# Mutating a minibinder against an antibiotic biosynthesis monooxygenase

A tryptophan sits in a loop of an antibiotic biosynthesis monooxygenase from Euzebyales, offering a broad aromatic ring among mostly polar neighbours. That loop, a helical stretch and a few strand residues form the site for an 87-residue minibinder.

Target sequence: MAFGRIVFYPGGTEAQYQAVIDEIGPAFSDVPERIFHTAGASDGGWLMVIIWTSKEAFQRWAQEHIVPAHQRAGERGWQSQPETTDFETLHVLT

Starting binder sequence: SEEDIEELLDELFDLLDEILDKDEDLSDGDRDVFDYIFDYVFNYYVYFYAHVPSKDGGNDGAAAVFTEEDIEFLKDMEEILKELLDQ

Modelled complex:
């Protein structure tokens, strides 16, 4: 079973998303433990769905790359705490 | 103060990283506690750095987002993480 998370940033924007991705840089791509990543605007904010081989793998990558990226992005990044829903995946088709 | 919160966040991330790097299984209960603290701290620091008012000095209109209650809660999490490491 793989680790799934739905993330929604109320009031979040494409610009905020891009700012964080830009600060992550090349590490955003070619992550063997990432199974699926999709992101887009949703009514009232920014919605993402991620699937990783394990929650621990995501936590390690997030600690190494997302935390410093958000520090560098500062006020360009997310302005609100996200709403999250975790799930275990049985079936992933891409 | 915001300076105190920033220092606590740095210490918390150091502890979280150390627990993640430990090749040691946590019990299911301890893992649930670790995951809760990780997510809380991970989401809190994002909010903190987006709204750092440390130079704000007396701005009445700014929300007092960072309270003494926040500091105490973060300190409690730090103690819990230290106990997890001691296993």
């Amino acid at each position: 079973m793989a680790f799934g998370r739905i993330v929604f940033y109320p009031g979040g924007t494409e610009a905020q998303y891009q700012a964080v991705i830009d600060e992550i840089g090349p590490a955003f791509s070619d992550v063997p433990e990432r199974i699926f990543h999709t992101a887009g605007a949703s009514d009232g904010g920014w919605l993402m769905v991620i699937i990783w081989t394990s929650k621990e793998a995501f936590q390690r990558w997030a600690q190494e790359h997302i935390v410093p990226a958000h520090q560098r992005a500062g006020e360009r990044g997310w302005q609100s705490q996200p709403e999250t829903t975790d799930f275990e995946t049985l079936h992933v088709l891409t | 103060s915001e300076e105190d919160i920033e220092e606590l966040l740095d210490e918390l991330f150091d502890l979280l990283d150390e627990i993640l790097d430990k090749d040691e299984d946590l019990s299911d209960g301890d893992r649930d506690v670790f995951d809760y603290i990780f997510d809380y701290v991970f989401n809190y620091y994002v909010y903190f750095y987006a709204h750092v008012p440390s130079k704000d000095g007396g701005n009445d209109g700014a929300a007092a987002v960072f309270t003494e209650e926040d500091i105490e809660f973060l300190k409690d999490m730090e103690e819990i993480l230290k106990e997890l490491l001691d296993q």

All structures here are computed, and every gain, loss or tie is an estimate rather than a measurement.

The tryptophan is the target's W78. The binder's second helix runs from target K55 to the W78 loop, while its first helix rests against target Q59, R60, Q63 and V67. Each candidate mutates the parent sequence, meaning the best binder so far, and is compared with it.

## F38Y and N43E

What happens when helix 2 gains a hydroxyl at 38 and a negative charge at 43?

Result: The modelled interface deteriorates. F38 lies against target Q59 and Q63, whereas Y38 hydrogen-bonds to their backbone and packs only against Q59. E43 keeps the asparagine's contact with target P82. Binder R31 gains a salt bridge to target E56, but binder F42 leaves target A62. New polar bonds may not repay disturbed packing.

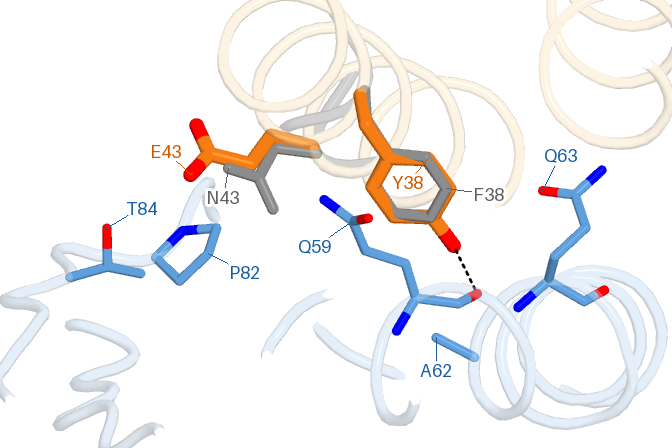
F38Y and N43E near target Q59, Q63 and P82, with old side chains gray, new ones orange and target residues blue. Only one of the repeated predictions is pictured each time, with dashes for its possible hydrogen bonds; the description keeps to bonds found in a majority of the models.

## D17K and Y44K

How does the binder fare with a new lysine in each of helices 1 and 2?

Result: The pair is predicted to stabilize the complex. K17 rests against target Q63 as the aspartate does, and K44, like the tyrosine, only grazes target Q81. The contacts do not explain the gain, though lysines may ease repulsion within this very acidic binder. Both mutations enter the parent sequence.

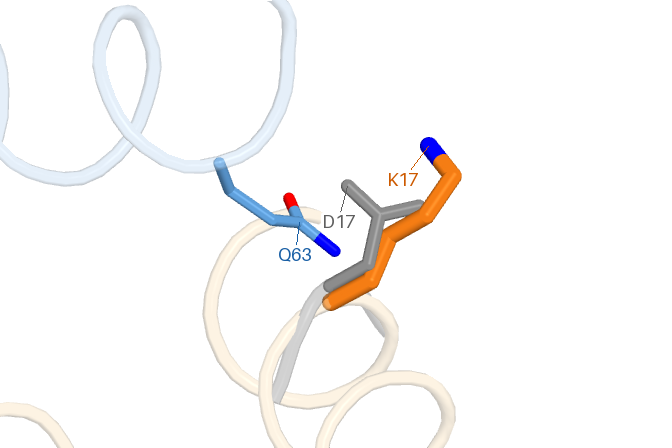
D17K beside target Q63.

## F34T and D39Y

What if helix 2 gives up a ring at 34 and acquires one at 39?

Result: The candidate is predicted to destabilize the complex severely. It has no reliable placement on the target, so its contacts cannot be read. In the parent sequence, F34 merely brushes target Q59, while D39 forms a salt bridge with target R5. Losing that charge pair is a plausible cause.

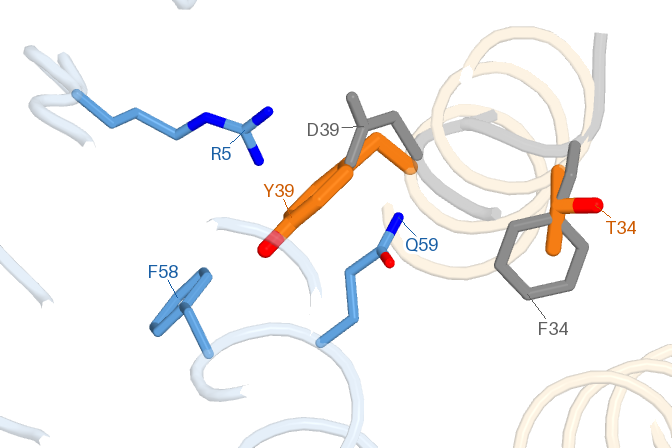
F34T and D39Y with target R5, F58 and Q59.

## L20N and D39Y

Does D39Y behave differently alongside an asparagine in helix 1?

Result: Again the modelled interface deteriorates sharply, and the binder's position is uncertain. Besides removing the charge at 39, this candidate replaces a leucine that nestles against target Q59 and R60. Polar asparagine probably suits their hydrocarbon stems less well, although either mutation could be responsible.

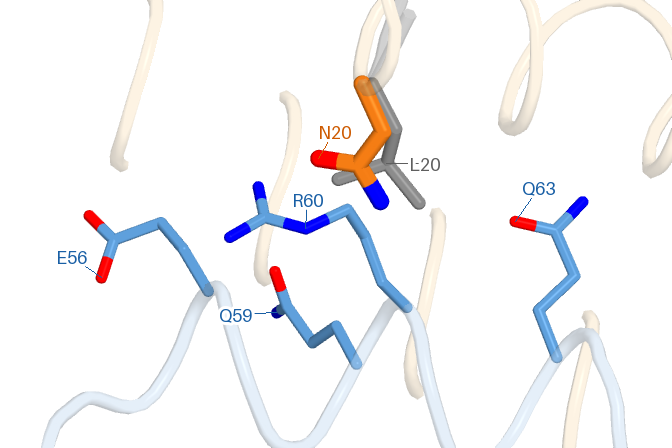
L20N among target E56, Q59, R60 and Q63.

## V46I and D56G

What comes of an extra carbon at 46 in helix 2 and a glycine in a binder loop?

Result: The modelled interface improves. Like valine, I46 sits against target H70 and W78, and its longer branch may fill the space beside those rings better. Binder F42 picks up packing with target A62, and binder Y45 with target Q71. Position 56 has no lasting target contact in either form, but an indirect contribution remains possible. Both mutations carry forward.

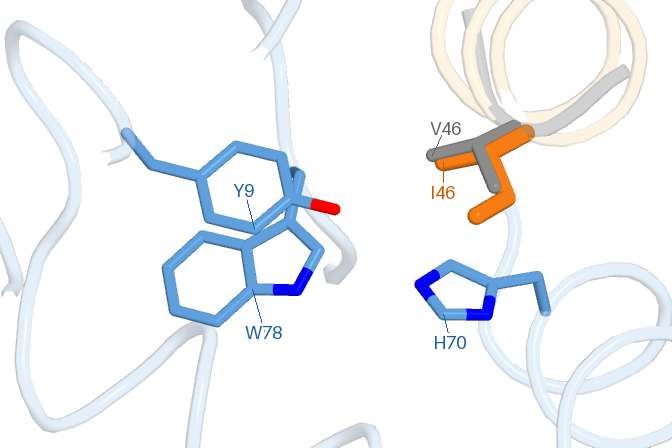
V46I beside target Y9, H70 and W78.

## Y49A and P53L

How does trimming a helix 2 tyrosine combine with replacing a loop proline?

Result: Strong destabilization of the complex is predicted. Y49 both leans on and hydrogen-bonds to target Q71, which alanine scarcely reaches. L53 comes just within reach of Q71, where proline has no stable contact. Binder S54 meets target G74, while binder L20 loses its packing against target R60. The missing ring may be costly, as may the altered loop.

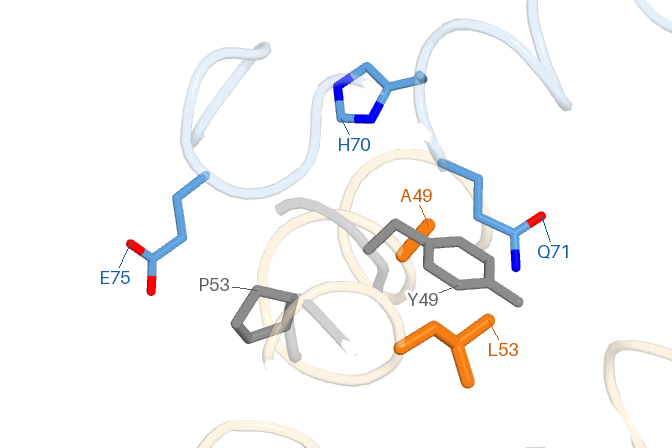
Y49A and P53L near target H70, Q71 and E75.

## D23Y and N43K

What do a tyrosine in a binder loop and a lysine in helix 2 bring?

Result: The modelled interface deteriorates greatly. Y23 reaches target E56, which the aspartate does not steadily touch. K43 retains the contact with target P82 and adds a hydrogen bond to target T84. However, binder E24 now lies near target E56, and repulsion between these acids may outweigh the additions.

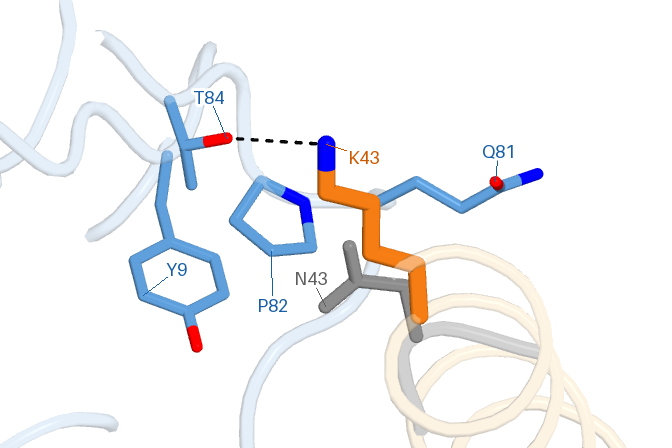
N43K with target Y9, Q81, P82 and T84.

## F34L and F38Q

Can leucine and glutamine stand in for two phenylalanines in helix 2?

Result: Together they are predicted to destabilize the complex heavily, leaving no trustworthy bound arrangement. F34 only skims target Q59, whereas F38 packs against it. That makes the loss of the flat, nonpolar face at 38 the likelier cause, though the pair cannot settle it.

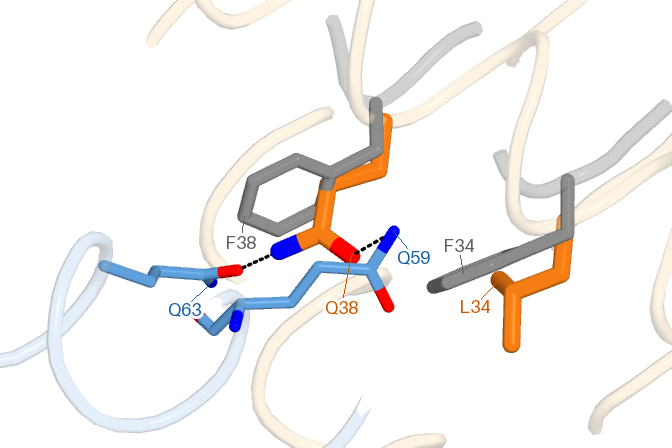
F34L and F38Q near target Q59 and Q63.

## F34D and I46H

What follows when two nonpolar positions in helix 2 turn polar?

Result: The modelled interface deteriorates markedly. D34 gives up the faint contact with target Q59. H46 stays against target H70 and hydrogen-bonds to it through the binder backbone, but lacks isoleucine's contact with target W78. Binder Y45 also lets go of target Q71. A branched hydrocarbon seems the better partner for the tryptophan, although D34 may share the blame.

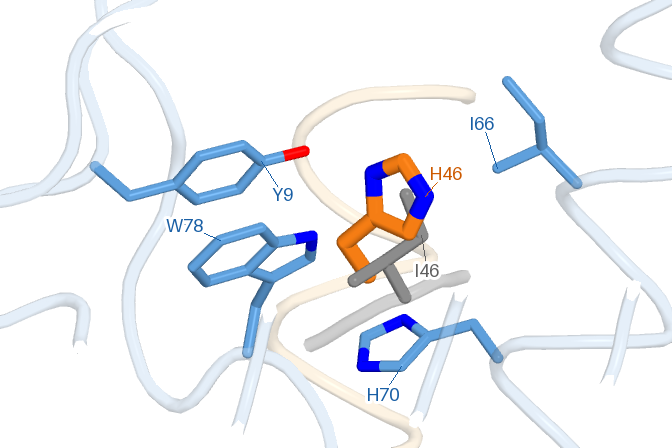
I46H among target Y9, I66, H70 and W78.

## Y45S

What if a helix 2 tyrosine shrinks to serine, with nothing else changed?

Result: This mutation is predicted to stabilize the complex. Y45 touches target V67 and Q71 and hydrogen-bonds to the latter, while serine makes no persistent contact. Its neighbours adjust: binder F42 gains target H70, N43 gains target Q81 and I46 gains target P82, although Y47 loosens from the target loop. Removing bulk may let the helix settle more snugly. S45 joins the parent sequence.

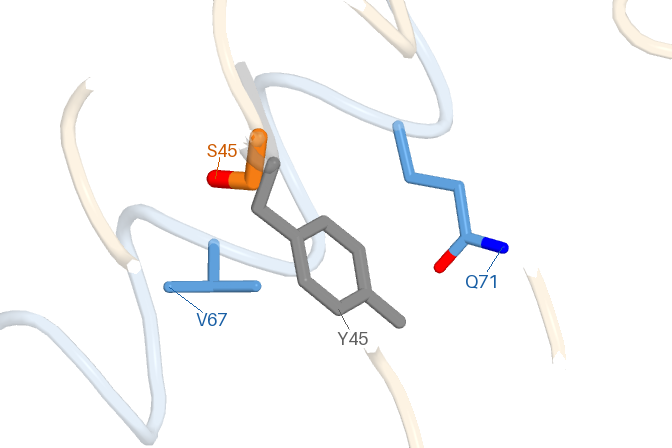
Y45S beside target V67 and Q71.

## S45Y and S54K

How does restoring that tyrosine work alongside a lysine in a binder loop?

Result: The modelled interface deteriorates. Y45 recovers target V67 and Q71, and binder Y47 returns to the target loop, but the contacts just gained by F42, N43 and I46 vanish. K54 only brushes target Q71, where serine has no steady partner. The reversal supports the idea that tyrosine at 45 hinders its neighbours.

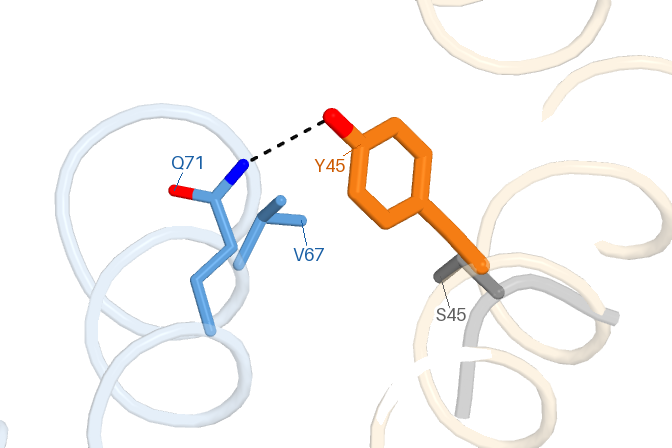
S45Y beside target V67 and Q71.

## R31M and F38K

What happens if helix 2 loses a positive charge at 31 and gains one at 38?

Result: A large destabilization is predicted, with no dependable binding geometry. R31 makes only glancing contact with target E56 and Q59, while F38 lies across target Q59 and Q63. Flexible, charged lysine is probably a poor substitute for that ring. Tyrosine, glutamine and lysine at 38 all accompany losses, though always with a second mutation.

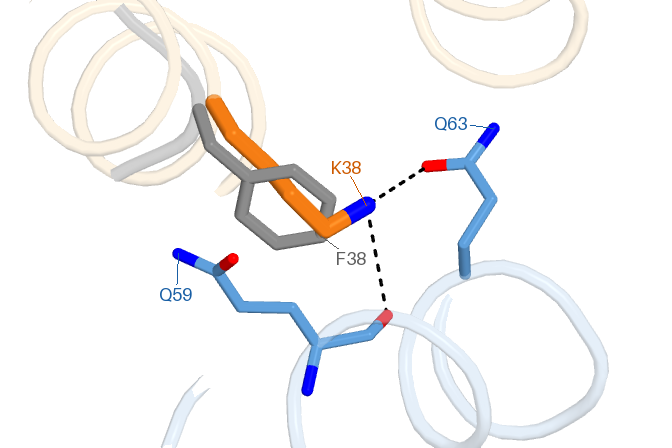
F38K near target Q59 and Q63.

## Y47K

Does lysine in place of tyrosine matter late in helix 2?

Result: The modelled interface is essentially unchanged. Y47 hovers at the edge of target Q79, S80 and Q81. K47 settles against Q81, but binder N43 loses its own contact there, so the effects may cancel. The parent sequence keeps Y47.

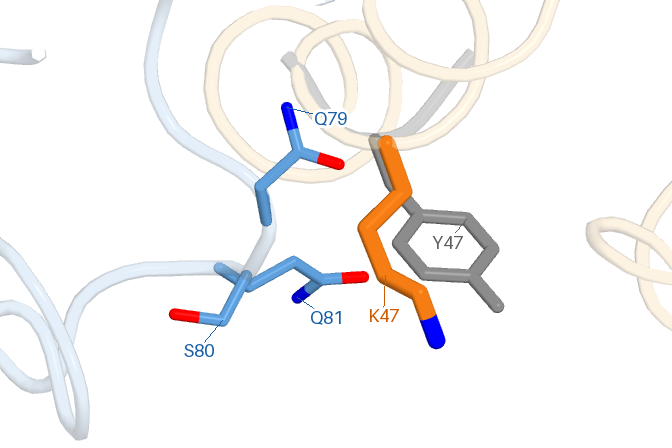
Y47K alongside target Q79, S80 and Q81.

## F13Y and F42L

What about adding a hydroxyl in helix 1 while swapping a ring for leucine in helix 2?

Result: Predicted stability stays about level. Y13 keeps phenylalanine's contacts and adds packing against target Q63 and a hydrogen bond to its backbone. L42 hardly reaches target I66 and V67, whereas F42 covers them and H70. Salt bridges from binder D21 to target R60 and from binder D39 to target K55 also disappear. Gains at 13 and along the target loop may offset these losses. Neither mutation is kept.

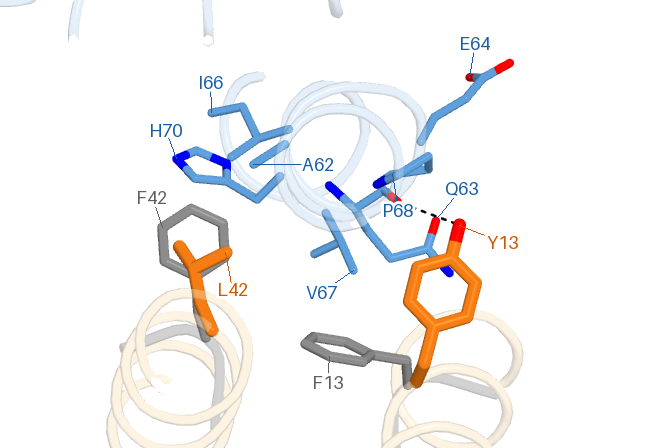
F13Y and F42L near target Q63, I66, V67 and H70.

## D39Y

What does this helix 2 mutation do on its own?

Result: It is predicted to destabilize the complex strongly. D39 forms salt bridges with target R5 and K55, despite the nearby negative charge of target D86. Tyrosine trades these for packing and a hydrogen bond with target T84, and binder D35 loses touch with K55. Charge pairing appears to be worth much more here, which could also account for the earlier D39Y candidates.

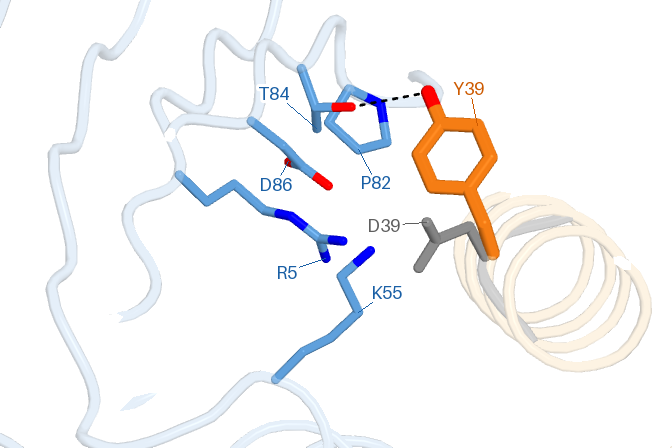
D39Y among target R5, K55, T84 and D86.

## D21I and Y49I

How does the binder respond to a new isoleucine in each of helices 1 and 2?

Result: The modelled interface deteriorates steeply. I21 cannot form the aspartate's salt bridge with target R60 and finds no lasting partner. I49 preserves tyrosine's contacts with target H70 and Q71. Binder I46 and Y47 gain some packing, but binder F42 loses target H70. The broken salt bridge is a reasonable suspect, though the two mutations are not separated.

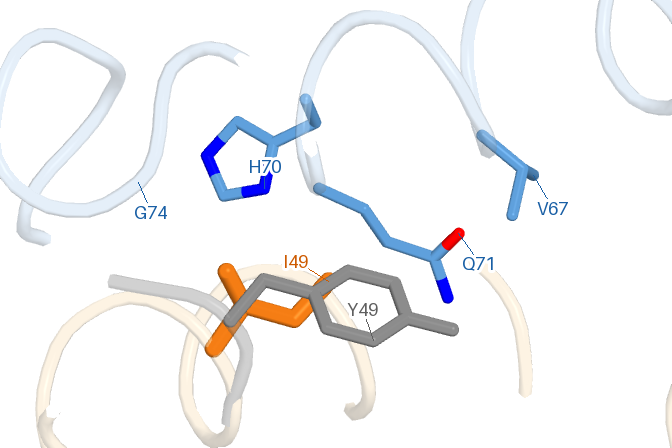
Y49I near target V67, H70, Q71 and G74.

## D17K, Y44K, Y45S, V46I and D56G together

The best design carries these five mutations. Its modelled interface is greatly improved over the start and is predicted with confidence.

Final binder sequence: SEEDIEELLDELFDLLKEILDKDEDLSDGDRDVFDYIFDYVFNKSIYFYAHVPSKGGGNDGAAAVFTEEDIEFLKDMEEILKELLDQ

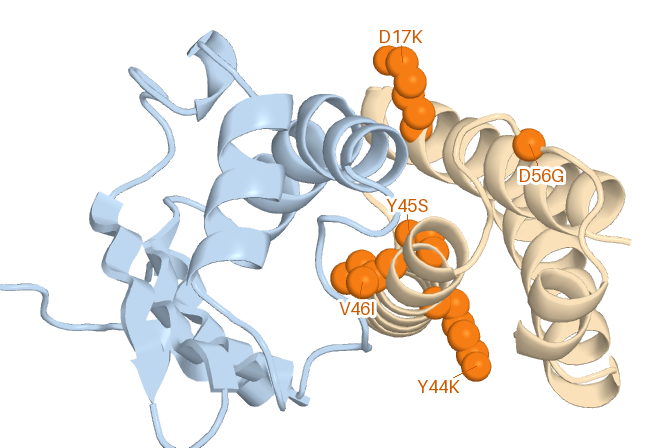
The whole final complex, with the target pale blue, the binder pale orange and side chains that differ from the start as orange spheres.

## What this target wants from a binder

The predictions favor a helix with nonpolar packing along its face and a charged anchor. The clearest requirement is aspartate at binder position 39, facing target R5 and K55. Paired mutations also suggest keeping an acid at 21 for target R60, phenylalanine at 38 against target Q59 and Q63, isoleucine at 46 beside target H70 and W78, and tyrosine at 49 near target Q71.

Binder F13, L20 and F42 extend the packing over the target's helical stretch, with tyrosine at 13 and leucine at 42 tolerated together. Small serine is favored over tyrosine at 45, lysines at 17 and 44 are favored as a pair, and 47 accepts tyrosine or lysine.

The predictions argue against trading salt bridges for bulk and, less certainly, against polar replacements at 38 or 46 or bringing an acid close to target E56. An added hydrogen bond is no assurance of a better modelled interface, so judge each side chain by its effect on its neighbours as well as by what it touches.